Binder design against a HicB-like antitoxin domain protein

The target is a HicB-like antitoxin of toxin-antitoxin system domain-containing protein from Pseudomonadota.

Target sequence: MLYPLYVWKDKDSAYGARFPDLPGVFTAADELNDLPAMAQEAAETMYEGEAHIPEASSIEKWRDMADYAGGFWMLVNIDRSKINTKPVRLNISLPENLLRDIDAFAKSHQLTRSGFLAQAALKAMAQ

Starting binder sequence: SKKKERKIAILQRKLDKLEEYMEKILKSLRKFRKNNGLDAEGSPMFRELFATLDDFRERLEALKQ

The two are predicted to dock like this:
């Protein structure tokens, strides 16, 4: 998912950066080309074990705010599948025969039901 | 418990990361904002940073009790 990243640089310092959509997620890099990797790492650390990762807003939501004057913007791809968020329990209804096939497949591949469903959903959404 | 120890370790990593960023970026952000005609200290970004630190410290203390 592409998140707007606000970037600033003072003359004699590293690049500093912040995600407006991810409160508390700051990062820095000596080289601009390293910022996306540092930003991914910061998001992973700050959202580990959290229940929810906020959705990205359009860059237009933030770009013209006075508090962001003087810096510049990057669109950074955050791989949300690498963030180990808190599992949530939920109730779902599936056809009995489909659920039987899901459980058989998961067992034969050393996966739990929920592990298989999460993996399948991530794969389908990546298409 | 192992679950509680994992939560403590996660919060400690978040706190360590945020403190590292404070060390690296706080002085430069103040300078940058001043040089661009912005309030060097009154930014929502600073309030967010310090509020996040306080939240992590409070959560960590609660788990260690």

Every structure and outcome below is predicted by computation, not measured.

Variant 1. With arginine in place of the binder's Leu38, the design is predicted to hold the target less firmly than the starting binder, which remains the reference, the best design so far. This loop leucine rests on target Ala69, whereas arginine finds no lasting partner. Binder Phe32 also leaves target Trp8, Gly70 and Gly71, and the lost packing probably outweighs new contacts elsewhere.

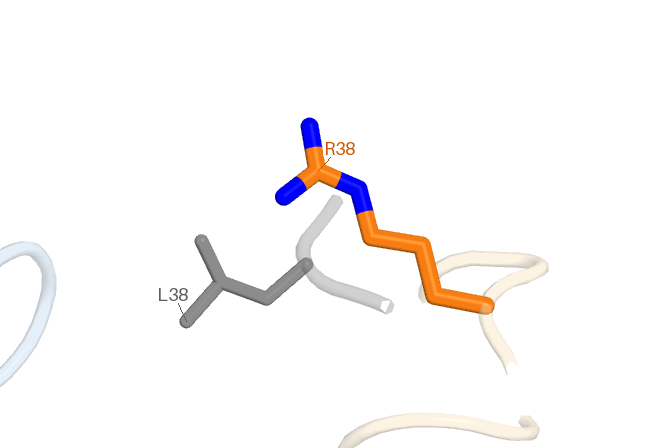
Arginine (orange) in place of Leu38 (gray), with no target residue (blue in other close-ups) near enough to draw. These views use one predicted model apiece and draw its polar contacts as dashes; the text follows the consensus of the predictions, so the two can differ.

Variant 2. In silico, asparagine in place of Arg13, in the first helix, leaves affinity on par with the reference, which stands. A salt bridge to target Glu48 gives way to a glancing contact with target Thr45, and binder Lys17 loses its bridge to target Glu41. Neither charge pair appears essential.

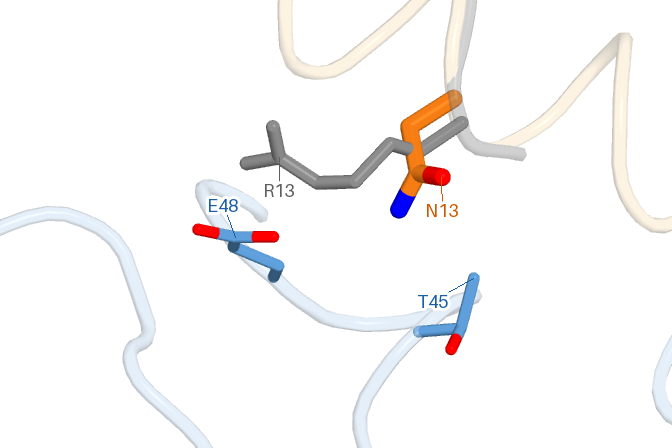
Asparagine in place of Arg13, with target Thr45 and Glu48.

Variant 3. The variant with phenylalanine in place of Leu18 and valine in place of Lys24 shows better predicted binding and becomes the reference. Both lie in the first helix. Position 18 gives up target Met46 and only grazes target Gly24, while the previously unengaged position 24 brushes target Ala28. Binder Lys14 and Ile25 gain packing against target Glu48 and Thr27, respectively. The helix may sit better overall, but neither mutation can be credited alone.

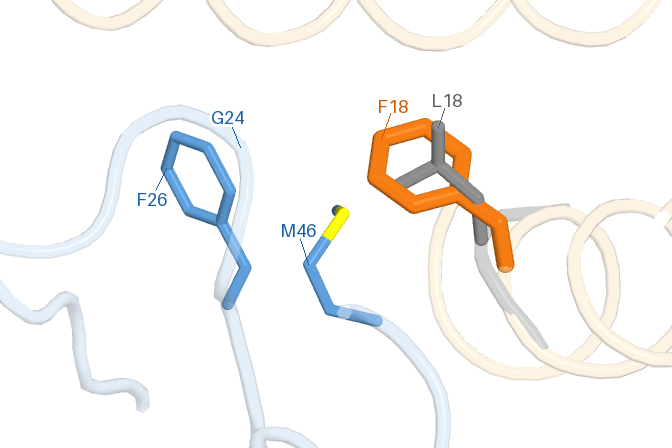
Phenylalanine in place of Leu18, with target Gly24, Phe26 and Met46.

Variant 4. With phenylalanine in place of Met22, the binder is predicted to grip more firmly, and the mutation joins the reference. Neither side chain at this first-helix position steadily touches the target. However, binder Phe18 now meets target Phe26, and binder Ser28 hydrogen-bonds to the backbone of target Ala14. The larger ring may act indirectly, through the binder's own packing.

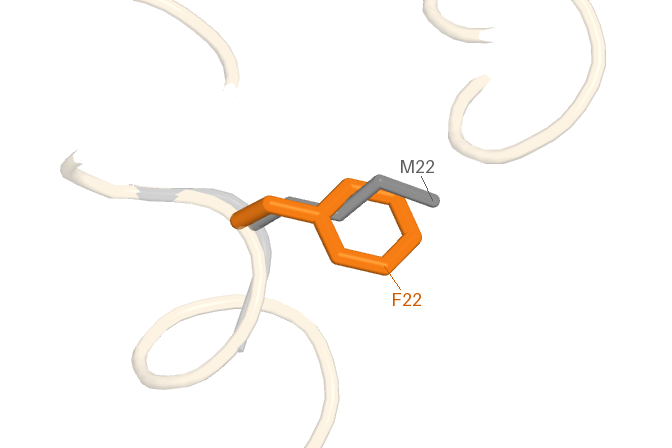
Phenylalanine in place of Met22, with no target residue near enough to draw.

Variant 5. With isoleucine in place of Ser28, computed affinity declines relative to the reference. This first-helix serine hydrogen-bonds to target Trp8 and the backbone of target Ala14. Isoleucine lies against both but has no hydroxyl, suggesting that nonpolar contact cannot replace those bonds.

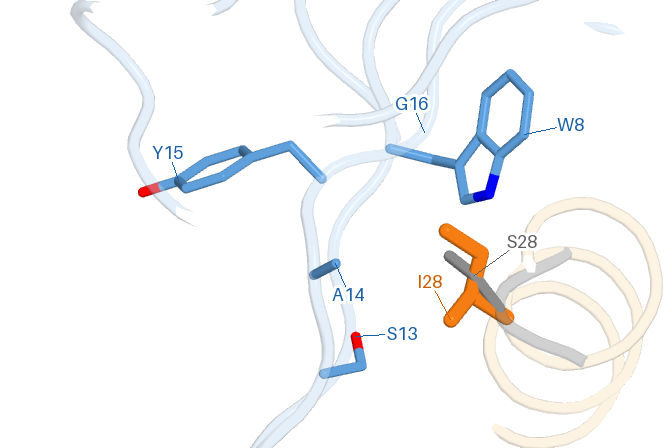
Isoleucine in place of Ser28, with target Trp8, Ser13 and Ala14.

Variant 6. The variant with aspartate in place of Lys27 and asparagine in place of Met45 shows far poorer predicted binding. It cannot be placed reliably on the target. In the reference, Lys27 in the first helix has no steady partner, while Met45 in the second nestles among target Tyr6, Trp8, Arg18, Phe26, Asp67 and Tyr68. Losing methionine is the likelier cause, though this pair cannot establish that.

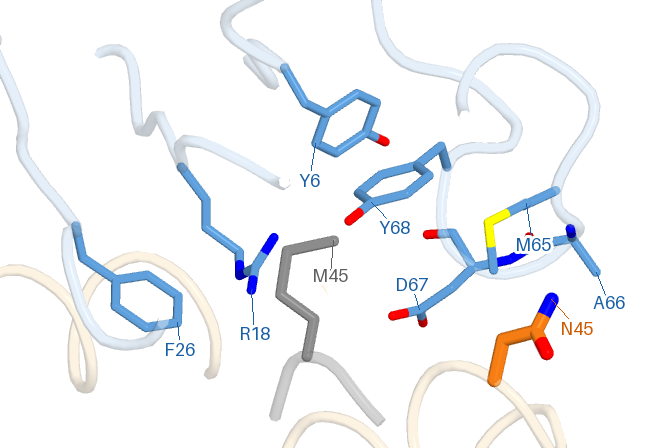
Asparagine in place of Met45, with target Tyr6, Arg18, Phe26, Asp67 and Tyr68.

Variant 7. With glutamine in place of Asn36 and asparagine in place of Met45, the modelled hold is far weaker than the reference's. Position 36, in the first helix, trades a faint touch on target Gly70 for a hydrogen bond to the backbone of target Ala69. Binder Asn45 engages only target Arg18, plausibly because it is too short and polar for the aromatic pocket.

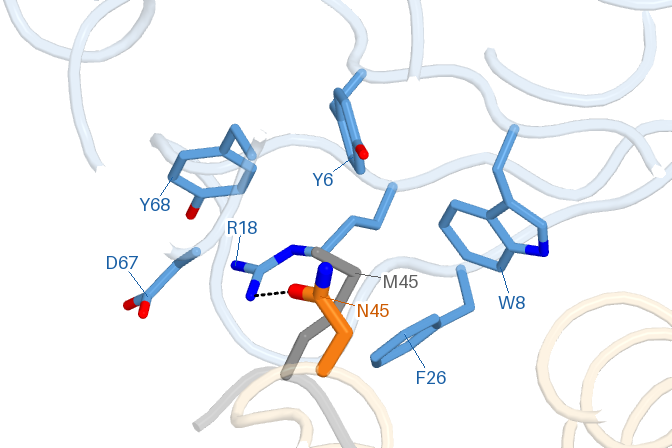
Asparagine in place of Met45, with target Tyr6, Trp8, Arg18, Phe26 and Tyr68.

Variant 8. In silico, valine in place of Ile25 and glycine in place of Asn35 lower affinity relative to the reference. Both shorten first-helix side chains. Valine keeps target Trp8 and Phe26 but misses target Thr27. Target Asp10 loses its hydrogen bond from binder Asn35 and its salt bridge with binder Lys31. Either mutation could be responsible.

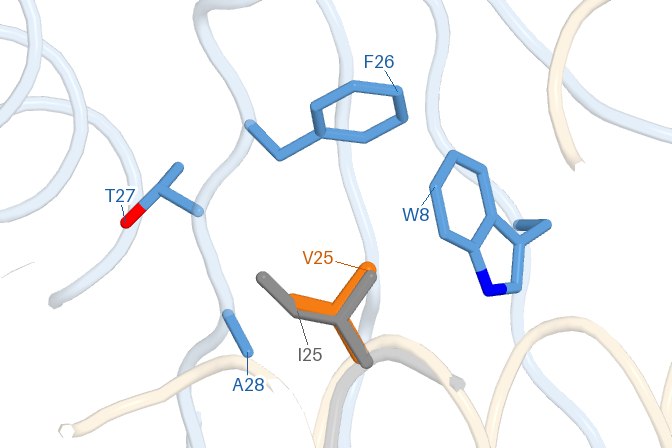
Valine in place of Ile25, with target Trp8, Phe26, Thr27 and Ala28.

Variant 9. The variant with leucine in place of Phe56 shows essentially unchanged predicted binding and is not carried forward. Both side chains reach target Met46 from the second helix, so this hydrophobic contact seems not to need a ring.

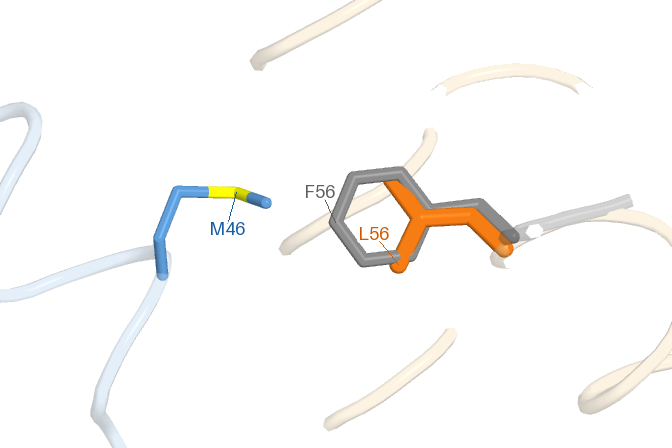
Leucine in place of Phe56, with target Met46.

Variant 10. With asparagine in place of Met45 as its only mutation, the binder is expected to hold far less firmly. No dependable bound arrangement emerges. Removing methionine from the aromatic pocket in favor of a small amide is therefore enough to account for variants 6 and 7.

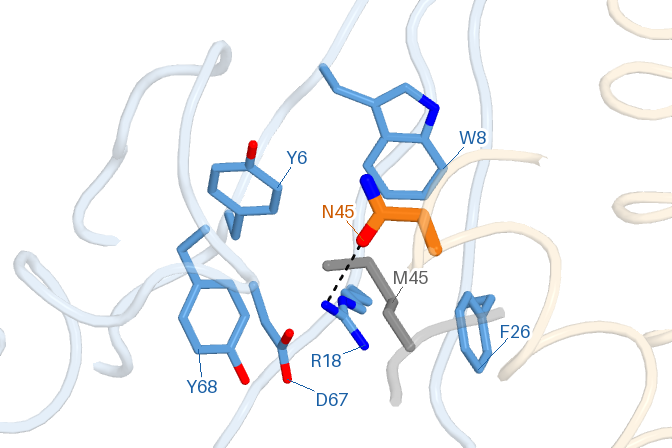
Asparagine in place of Met45, with target Tyr6, Trp8, Arg18, Phe26 and Tyr68.

Variant 11. With phenylalanine in place of Leu49, computed affinity falls below the reference's. Either second-helix residue meets target Phe26, but packing shifts elsewhere: binder Lys17 and Phe18 gain target Met46, while binder Lys14 loses its packing against target Thr45 and Glu48. The added bulk may nudge the first helix out of position.

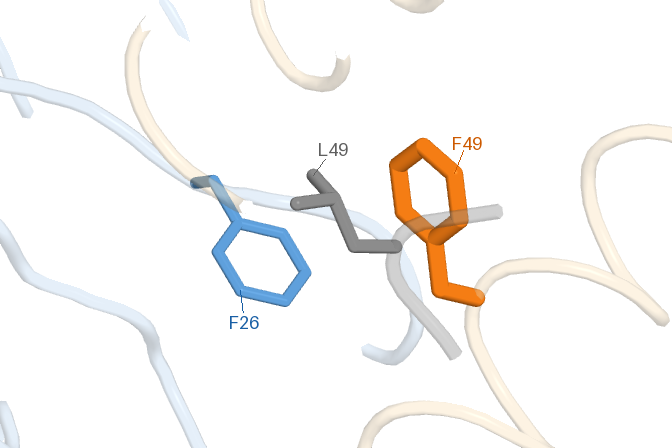
Phenylalanine in place of Leu49, with target Phe26.

Variant 12. The variant with leucine in place of both Met45 and Phe56 shows about the same predicted binding, and the reference stays. Binder Leu56 still meets target Met46, while binder Leu45 keeps only target Tyr6 and Tyr68. Set against asparagine, this suggests that hydrophobic character matters more at position 45 than methionine's full reach.

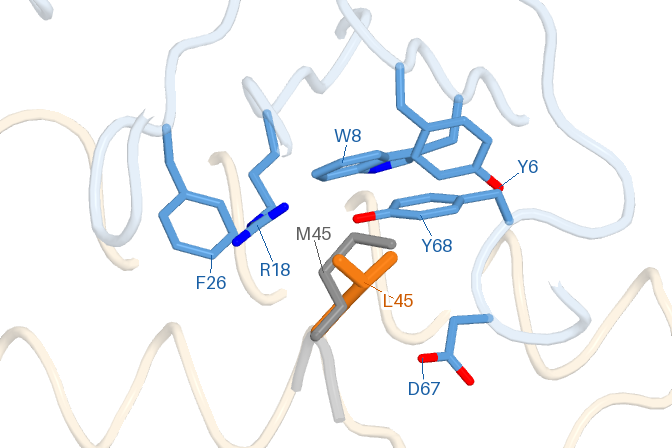
Leucine in place of Met45, with target Tyr6, Trp8, Phe26 and Tyr68.

Variant 13. With threonine in place of Lys31 and tyrosine in place of Arg33, the binder is predicted to hold less firmly. Threonine still touches target Asp10 and tyrosine hydrogen-bonds to target Asp67, but the first helix loses its salt bridges to target Asp10, Asp12 and Asp67. These acidic loops probably prefer positive partners, although the two mutations' effects are not separated.

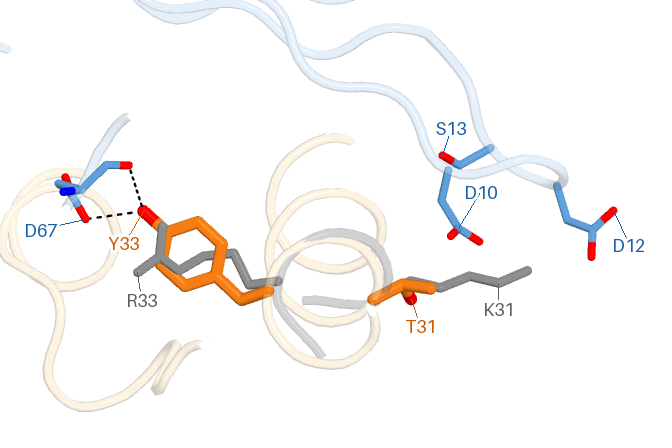
Threonine in place of Lys31 and tyrosine in place of Arg33, with target Asp10, Asp12, Ser13 and Asp67.

Variant 14. In silico, glutamine in place of Lys17 drops affinity far below the reference's. The first-helix lysine lies along target Glu41 and Thr45 and forms a salt bridge with the glutamate; with glutamine, the binder's placement is uncertain. Charge may matter, but variant 2 loses that bridge without evident cost, so the contacts do not fully explain the drop.

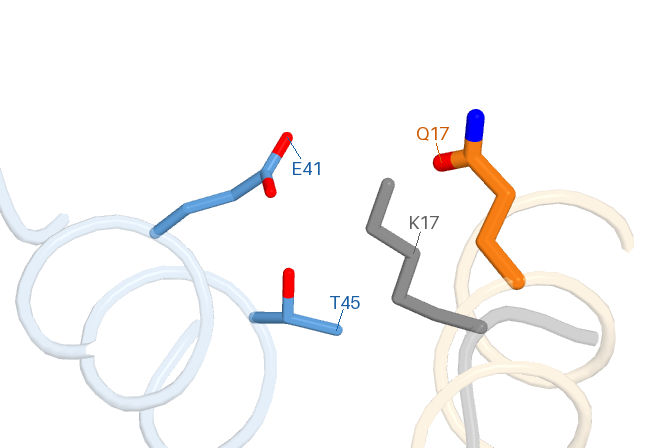
Glutamine in place of Lys17, with target Glu41 and Thr45.

Variant 15. The variant with tyrosine in place of Pro44 shows far poorer predicted binding. Proline opens the second helix and sits against target Asp67, whereas tyrosine merely skims target Arg18. Binder Arg33 also loses its salt bridge and hydrogen bond to target Asp67. Compact, rigid proline may keep this corner aligned.

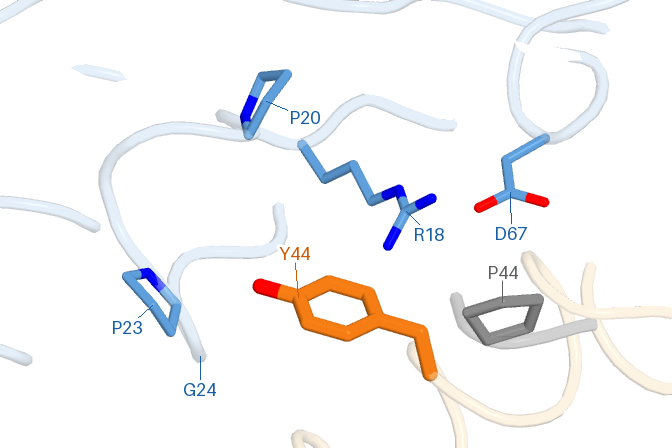
Tyrosine in place of Pro44, with target Arg18, Pro23 and Asp67.

Variant 16. With arginine in place of Lys14 and asparagine in place of Pro44, the modelled hold is far weaker than the reference's. Local contacts do not explain this: arginine keeps the first helix's salt bridge to target Glu50, and asparagine adds hydrogen bonds to target Asp67. Farther away, binder Phe18 and Ser28 lose target Phe26 and Ala14, respectively. Variant 15 makes the missing proline a suspect, but arginine may contribute.

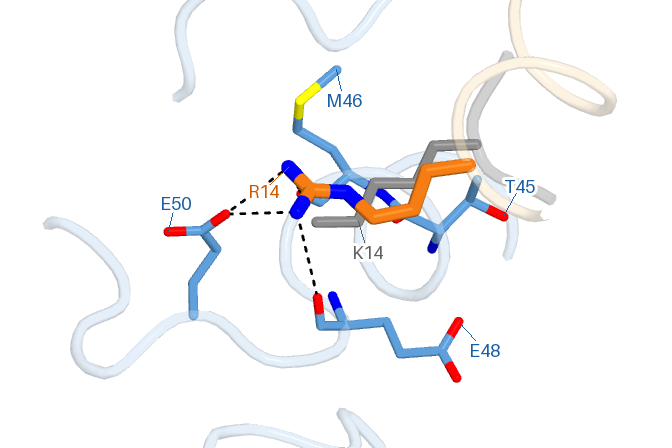
Arginine in place of Lys14, with target Thr45, Met46, Glu48 and Glu50.

The best design is variant 4, with phenylalanine in place of both Leu18 and Met22 and valine in place of Lys24. It is predicted to bind far better than the starting binder, with a confidently modelled interface.

Final binder sequence: SKKKERKIAILQRKLDKFEEYFEVILKSLRKFRKNNGLDAEGSPMFRELFATLDDFRERLEALKQ

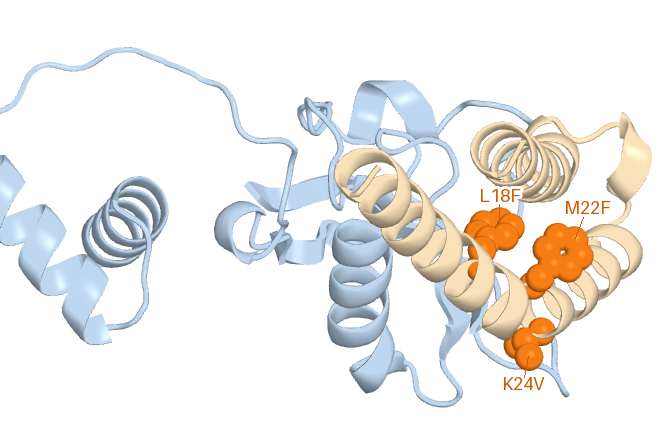
The final complex, with the target pale blue, the binder pale orange, and binder Phe18, Phe22 and Val24 as orange spheres.

The predictions favor hydrophobic cover for target Tyr6, Trp8, Phe26 and Tyr68. On the binder, that means methionine or leucine at 45, supported by Phe18, Ile25, Leu29, Phe32 and Leu49, with Phe22 apparently helping indirectly. They also favor keeping Leu38 and Pro44 around the binder's turn, and accept phenylalanine or leucine at 56.

Around this center, the favored binder keeps Ser28 for hydrogen bonding and presents Lys14, Lys17, Lys31 and Arg33 to the target's acidic residues, while binder Arg13 appears replaceable. The predictions argue most strongly against asparagine at 45, glutamine at 17 and replacing Pro44. They also disfavor arginine at 38, isoleucine at 28, phenylalanine at 49, shortening 25 and 35 together, and neutralizing 31 and 33 together.